# Mutating a nanobody against a YCII-related domain protein

The target was a YCII-related domain-containing protein from Devosia sp.

Target sequence: MRWIAIFTNKVNTQKLREAHLQAHLEYFSAQTKITLAGSTTPHGSSASNGGVWVIKDASYEEALKICEDDPFFIAGLRQRIDLFEYKVAPKFENAV

Starting nanobody, numbered sequentially along the chain: QVQLVESGGGLVQAGGSLRLSCAASGYTDDLHKVGWFRQAPGKEREGVAAMRLVDGSTLYADSVKGRFTISRDKGKNTVYLQMDSLKPEDTATYYCAARLLIRGTLYGPHWGQGTQVTVSS

Folding the sequences together gives this model.
Amino acid sequence: MRWIAIFTNKVNTQKLREAHLQAHLEYFSAQTKITLAGSTTPHGSSASNGGVWVIKDASYEEALKICEDDPFFIAGLRQRIDLFEYKVAPKFENAV
Amino acid sequence: QVQLVESGGGLVQAGGSLRLSCAASGYTDDLHKVGWFRQAPGKEREGVAAMRLVDGSTLYADSVKGRFTISRDKGKNTVYLQMDSLKPEDTATYYCAARLLIRGTLYGPHWGQGTQVTVSS
């Protein structure tokens, strides 16, 4: 089953993000089930406000645990995580 | 709404122990994770220990492993942090933090007011 995780960061967390960025990169790079990962930045801002992961071949509980074990989440950076089942239109199955 | 109240902070000599309590009240049905963060002056708030309430699994910062223990009173909405072998570098304001899980969304953390822990040499 495929999941989309949508991360919303707490405001004013650039220092916290910088402190944990290396651990975060190492963490998600080791996760074979994360098939897409990226950060988001609001238009007109230089600071990330969150990101998106796509998680493939996982149960809900497995996908939830993948999100919770992220150093960014453990550090309290994520104000909100939306974890939803993600259905991909057939044309785009190989993109994610 | 969830309300969190910490207690048990104080002054202790190095090598001593303290037990912090976090009492959760209000609407607590969706509590998913409860944990402890700390913040020393001039430093970023950092995670110390956390517990997933659904399965009781725990996580500790490397700096406190083997010294701190998070636990839960099953009969009450109270989470504890037993802090043993305290060091001066453990001096900080300790905050209880809770996360709610509602229909696939993790919210929070919700913060308590904090309790001061001071470890003297």

All structures and binding changes were computed predictions, not laboratory measurements.

## Mutant 1

Two binder mutations fell in CDR3: arginine 99 to tyrosine and leucine 106 to isoleucine. Arg99 had touched target Phe73 and hydrogen-bonded to the target's Arg78 backbone, while Leu106 lay against target Leu64, Glu68, Phe73 and Ile81. The mutant was predicted to come out behind the starting design, which remained the baseline. Ile106 kept the same partners, but Tyr99 lost the hydrogen bond, a possible cause.

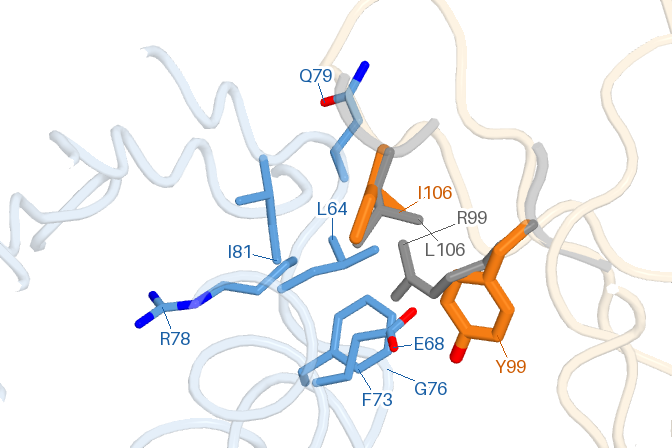
Arginine 99 to tyrosine and leucine 106 to isoleucine (old side chains gray, new orange), near target Phe73, Arg78 and Ile81 (blue). Dashes in these pictures mark polar contacts in a single prediction; a bond that most other predictions lack is treated as absent in the text.

## Mutant 2

Arginine 99 to glutamine, beside target Phe73 and Arg78, accompanied leucine 31 to isoleucine, at a CDR1 site without lasting target contact. The pair was modelled as affinity-enhancing and became the baseline. Gln99 still touched Phe73 and hydrogen-bonded to the target's Glu68 backbone, while binder Lys33 gained a salt bridge to target Asp69. Ile31 stayed uninvolved, though neither mutation was tested alone.

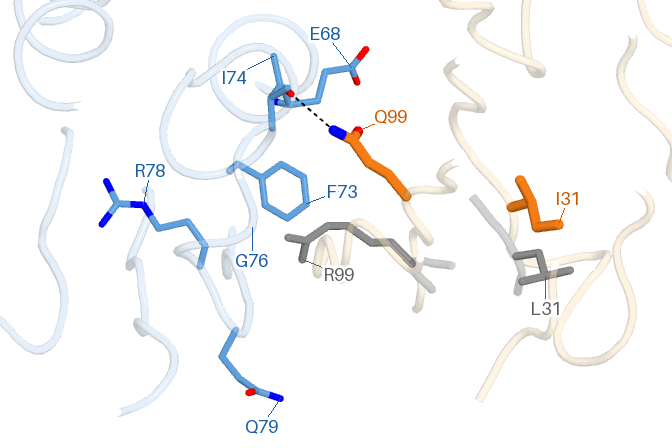
Arginine 99 to glutamine and leucine 31 to isoleucine, with target Glu68, Phe73 and Arg78.

## Mutant 3

Here lysine 33 to glycine (CDR1) and tyrosine 107 to phenylalanine (CDR3) were examined. Lys33 had paired with target Asp69, and Tyr107 had rested on target Arg80. Predicted binding was greatly diminished, and the nanobody could not be placed reliably. Glycine cannot form a salt bridge, which may have contributed.

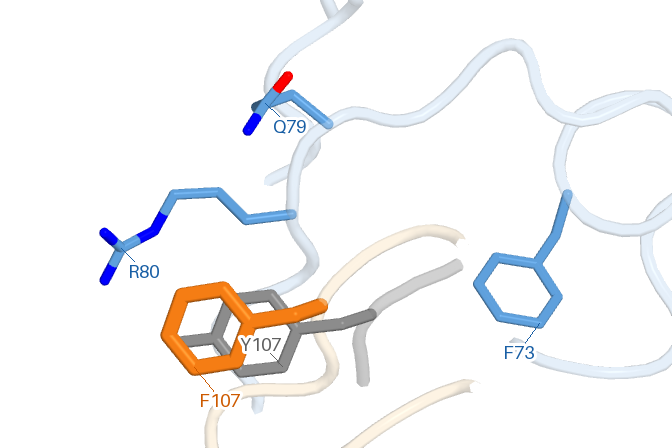
Tyrosine 107 to phenylalanine, near target Gln79 and Arg80.

## Mutant 4

Arginine 52 to lysine (CDR2) came with proline 109 to lysine (CDR3). Arg52 had formed salt bridges with target Glu61 and Glu68, and Pro109 had touched target Ile74 and Gly76. The prediction put this mutant far behind the baseline. Lys52 only grazed Glu68, and Lys109 only grazed Ile74, suggesting that positive charge alone could not replace the original shapes.

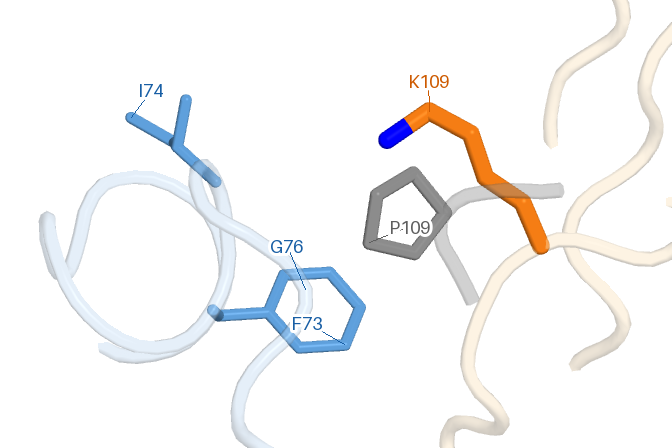
Proline 109 to lysine, near target Ile74 and Gly76.

## Mutant 5

Leucine 101 to isoleucine and tyrosine 107 to asparagine altered CDR3 residues that had contacted target Leu64 and Arg80, respectively. The change was computed to be strongly affinity-reducing. No dependable binding pose emerged, so contacts could not explain the loss.

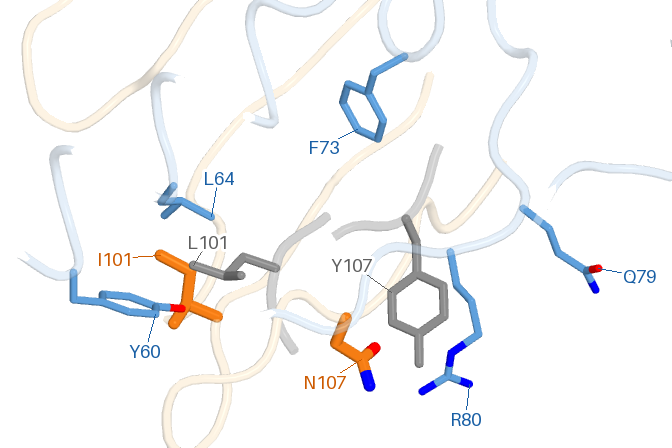
Leucine 101 to isoleucine and tyrosine 107 to asparagine, near target Leu64 and Arg80.

## Mutant 6

Lysine 33 to arginine and tyrosine 107 to methionine changed the binder's partners for target Asp69 and Arg80. Predicted binding was essentially unaffected, and the baseline stood. Arg33 formed salt bridges with both target Glu68 and Asp69, while Met107 still touched Arg80. A gain at one site may have offset a loss at the other.

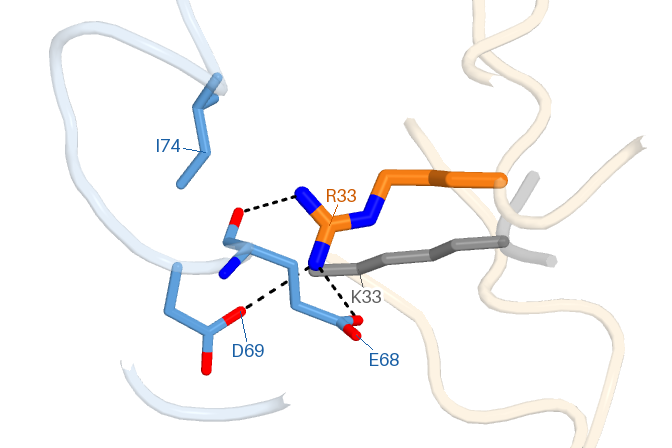
Lysine 33 to arginine, near target Glu68 and Asp69.

## Mutant 7

Valine 54 to isoleucine (CDR2) was combined with proline 109 to tryptophan. Val54 had lacked a stable partner, while Pro109 had lain against target Ile74 and Gly76. The mutant came out ahead in the prediction and became the baseline. Ile54 brushed target Glu61, and binder Lys33 switched from target Asp69 to Glu68. Hydrogen bonds from Trp109 and Gly108 to the target backbone at Ile74 and Gln79, respectively, may have helped.

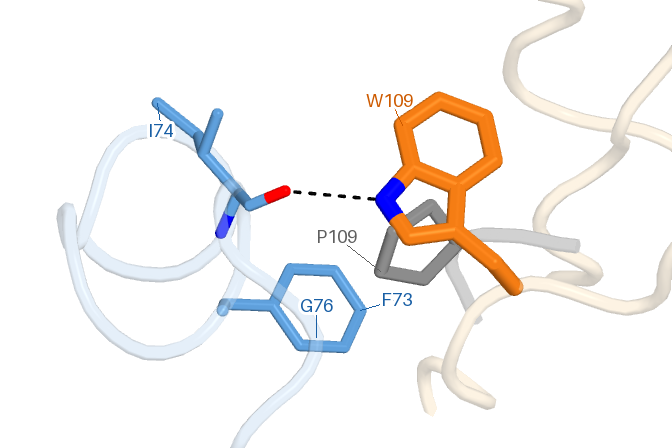
Proline 109 to tryptophan, near target Ile74 and Gly76.

## Mutant 8

Isoleucine 54 to valine and glutamine 99 to arginine restored two starting residues. Ile54 had skimmed target Glu61, and Gln99 had touched target Phe73. The pair was modelled as strongly affinity-reducing. Val54 still skimmed Glu61 and Arg99 hydrogen-bonded to the Phe73 backbone, but binder Lys33 lost its salt bridge and binder Leu106 left target Leu64. The longer arginine may have unsettled its neighbours.

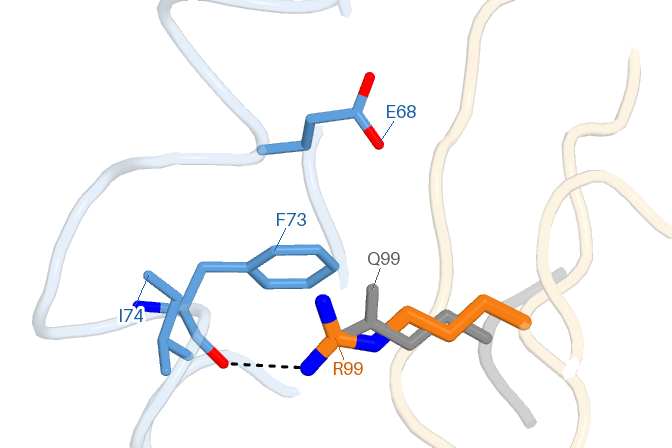
Glutamine 99 to arginine, near target Glu68 and Phe73.

## Mutant 9

Leucine 101 to isoleucine was examined with threonine 105 to leucine, also in CDR3. Leu101 had touched target Leu64, while Thr105 had touched target Arg80 and hydrogen-bonded to target Asp82. Predicted binding fell sharply. Ile101 kept its contact, and Leu105 met target Asp82 and Phe84 without the hydrogen bond. Binder Gly104 also lost its backbone bond to target Leu83, suggesting looser pairing with the target strand.

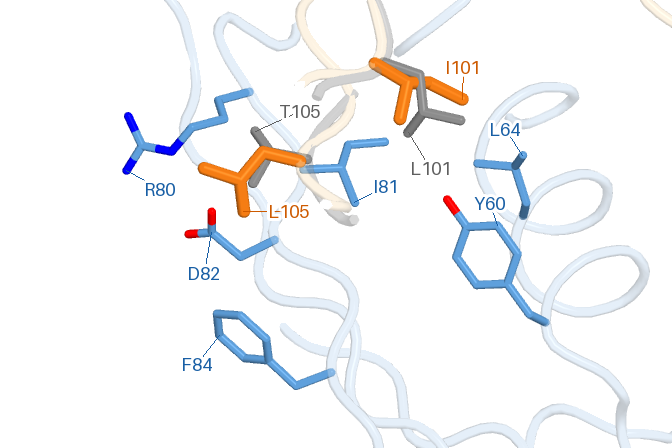
Threonine 105 to leucine and leucine 101 to isoleucine, near target Leu64, Asp82 and Phe84.

## Mutant 10

Lysine 33 to arginine was tested alone, replacing a residue that had paired with target Glu68. It was predicted to come out ahead and became the baseline. Arg33 bridged both target Glu68 and Asp69 and hydrogen-bonded to the Glu68 backbone. Its broad guanidinium group probably suited these adjacent acids better than lysine's single amine. Mutant 6 may have hidden this benefit through its second mutation or different background.

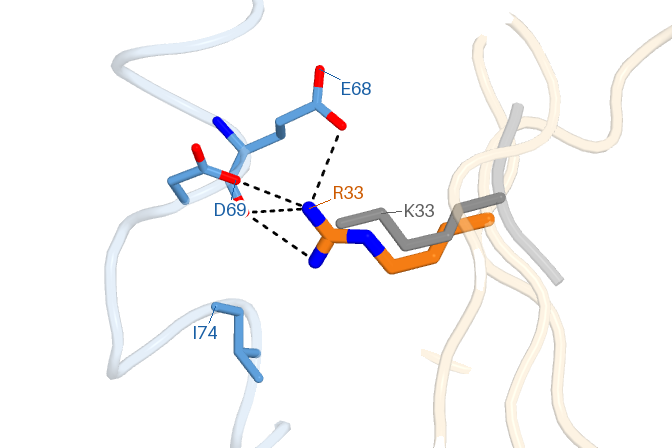
Lysine 33 to arginine, beside target Glu68, Asp69 and Ile74.

## Mutant 11

Leucine 59 to phenylalanine (CDR2) accompanied threonine 105 to tyrosine. Leu59 had contacted target Ile74, and Thr105 had contacted target Arg80 and Asp82. The change was computed to be affinity-reducing. Both rings kept those partners, and Tyr105 reached target Phe84, but the added packing apparently did not repay the lost hydrogen bond to Asp82.

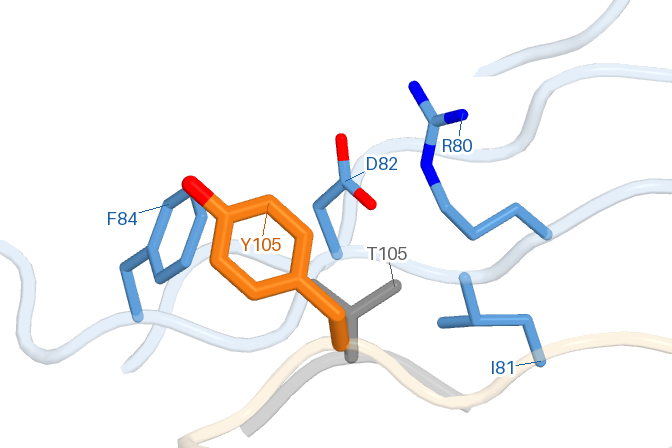
Threonine 105 to tyrosine, near target Arg80, Asp82 and Phe84.

## Mutant 12

Here arginine 33 to glycine and leucine 59 to methionine were examined. Arg33 had held target Glu68 and Asp69, and Leu59 had touched target Ile74. Expected binding was much diminished. Met59 kept its partner, while Gly33 made no lasting contact. As in mutant 3, removing the positive side chain was a likely cause.

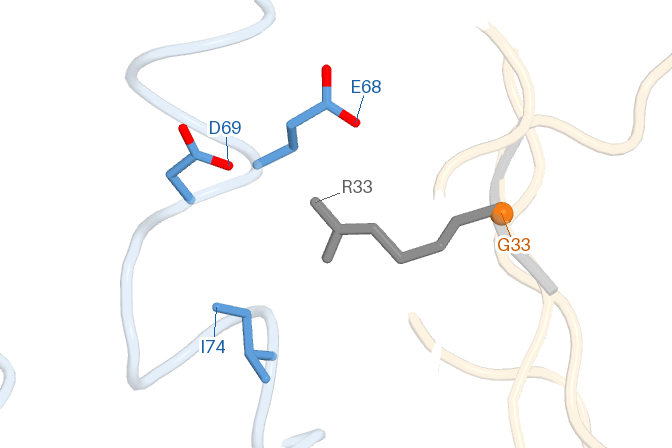
Arginine 33 to glycine, near target Glu68 and Asp69.

## Mutant 13

Threonine 105 to valine came with leucine 106 to tryptophan. Thr105 had hydrogen-bonded to target Asp82, and Leu106 had nestled among target Leu64, Glu68, Phe73 and Ile81. The mutant was predicted to fall far behind the baseline. Its placement was uncertain, leaving the missing hydroxyl and the added bulk both plausible causes.

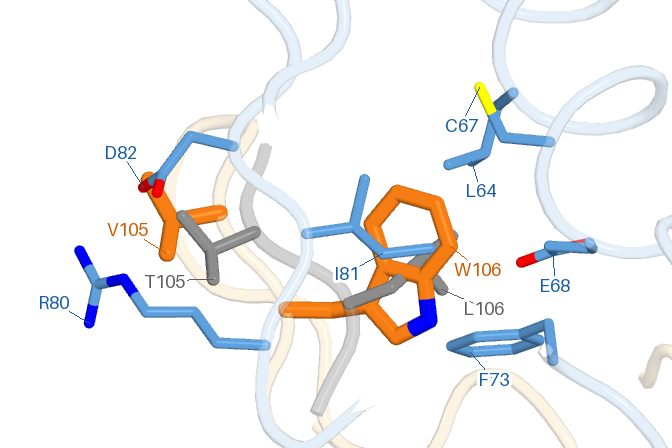
Leucine 106 to tryptophan and threonine 105 to valine, near target Phe73, Ile81 and Asp82.

## Mutant 14

Tyrosine 107 to alanine replaced the binder ring that had rested on target Arg80. This single mutation was modelled as strongly affinity-reducing. Ala107 made only glancing contact with target Phe73, Gln79 and Arg80. Since methionine had been tolerated in mutant 6, substantial packing probably mattered more than aromaticity.

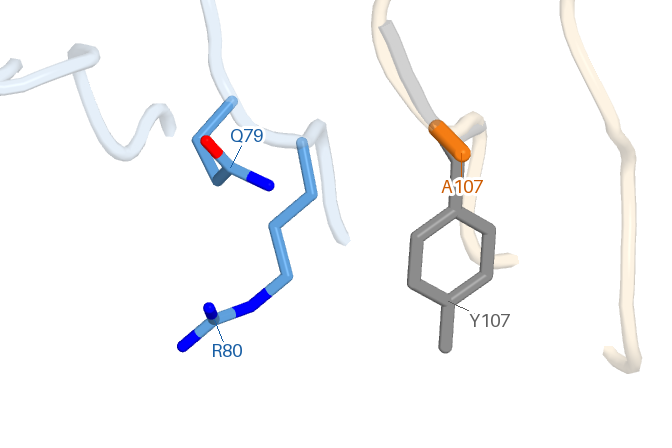
Tyrosine 107 to alanine, near target Gln79 and Arg80.

## Mutant 15

Leucine 106 to tyrosine changed only the binder residue cradled by target Leu64, Glu68, Phe73 and Ile81. Predicted binding dropped steeply, with no trustworthy pose. This largely hydrophobic pocket probably could not accommodate the larger ring.

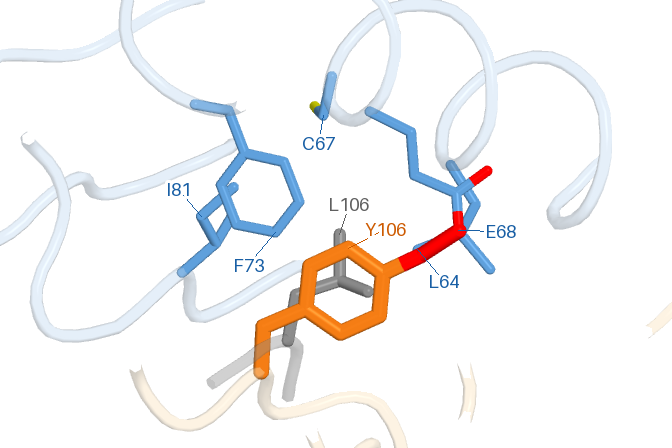
Leucine 106 to tyrosine, near target Leu64, Phe73 and Ile81.

## Mutant 16

Leucine 59 to glutamine, beside target Ile74, joined leucine 106 to phenylalanine, in the pocket by target Phe73 and Ile81. The prediction placed this mutant far behind the baseline. As with both other aromatics at position 106, no reliable complex emerged, consistent with crowding, although Gln59 could also have contributed.

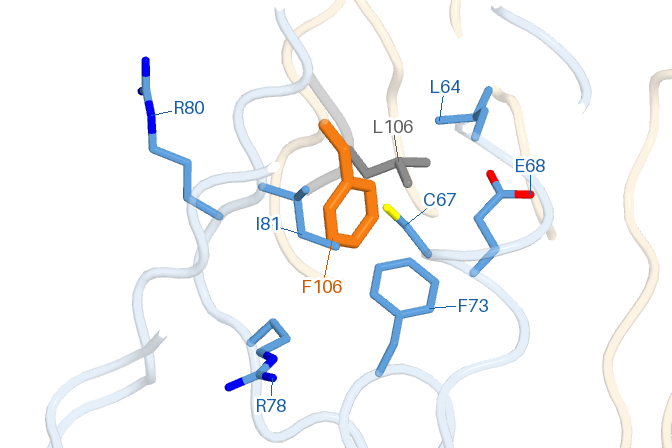
Leucine 106 to phenylalanine, near target Leu64, Phe73 and Ile81.

## Mutant 17

Leucine 101 to tryptophan enlarged a binder residue that had touched target Leu64. The change was computed to be affinity-reducing. Trp101 kept that contact and added packing and a hydrogen bond with target Tyr60, so the contacts did not explain the decline.

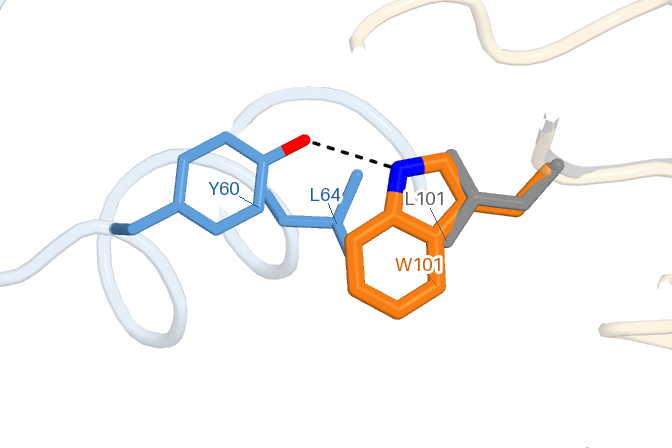
Leucine 101 to tryptophan, near target Tyr60 and Leu64.

## The overall best design

Mutant 10 was best, with a confidently modelled interface and predicted binding far better than the start. It carried leucine 31 to isoleucine, lysine 33 to arginine, valine 54 to isoleucine, arginine 99 to glutamine and proline 109 to tryptophan.

Final sequence: QVQLVESGGGLVQAGGSLRLSCAASGYTDDIHRVGWFRQAPGKEREGVAAMRLIDGSTLYADSVKGRFTISRDKGKNTVYLQMDSLKPEDTATYYCAAQLLIRGTLYGWHWGQGTQVTVSS

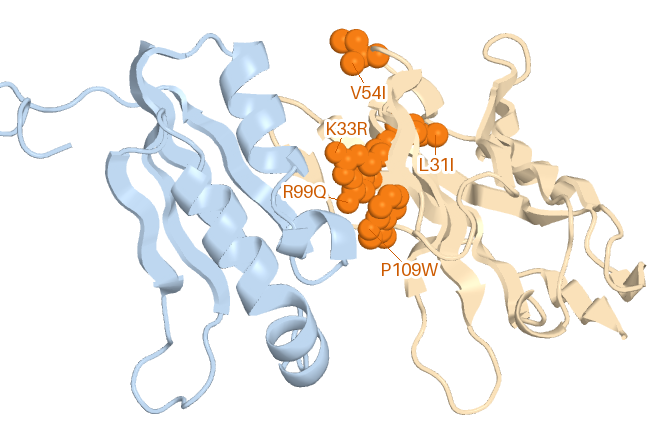
The final complex, with the target pale blue, the binder pale orange and mutated side chains as orange spheres.

## What this target wants

The predictions favored arginines at binder positions 33 and 52, facing the acidic helix around target Glu68, which binder His32 also engaged. Along the target strand, they favored backbone pairing through binder Gly104, Leu106 and Gly108, with Thr105 hydrogen-bonding to target Asp82 and a large side chain at 107 covering target Arg80. Leucine suited binder positions 59 and 101, against target Ile74 and Leu64, and especially the pocket position 106. Binder Gln99 and Trp109 were favored near target Phe73 and Ile74, though each arrived with another mutation.

The predictions argued against aromatics at 106, alanine at 107 and tryptophan at 101. On evidence from paired mutations, they also discouraged glycine at 33, lysine at 52 or 109, and replacing Thr105 with a hydrophobic or aromatic residue.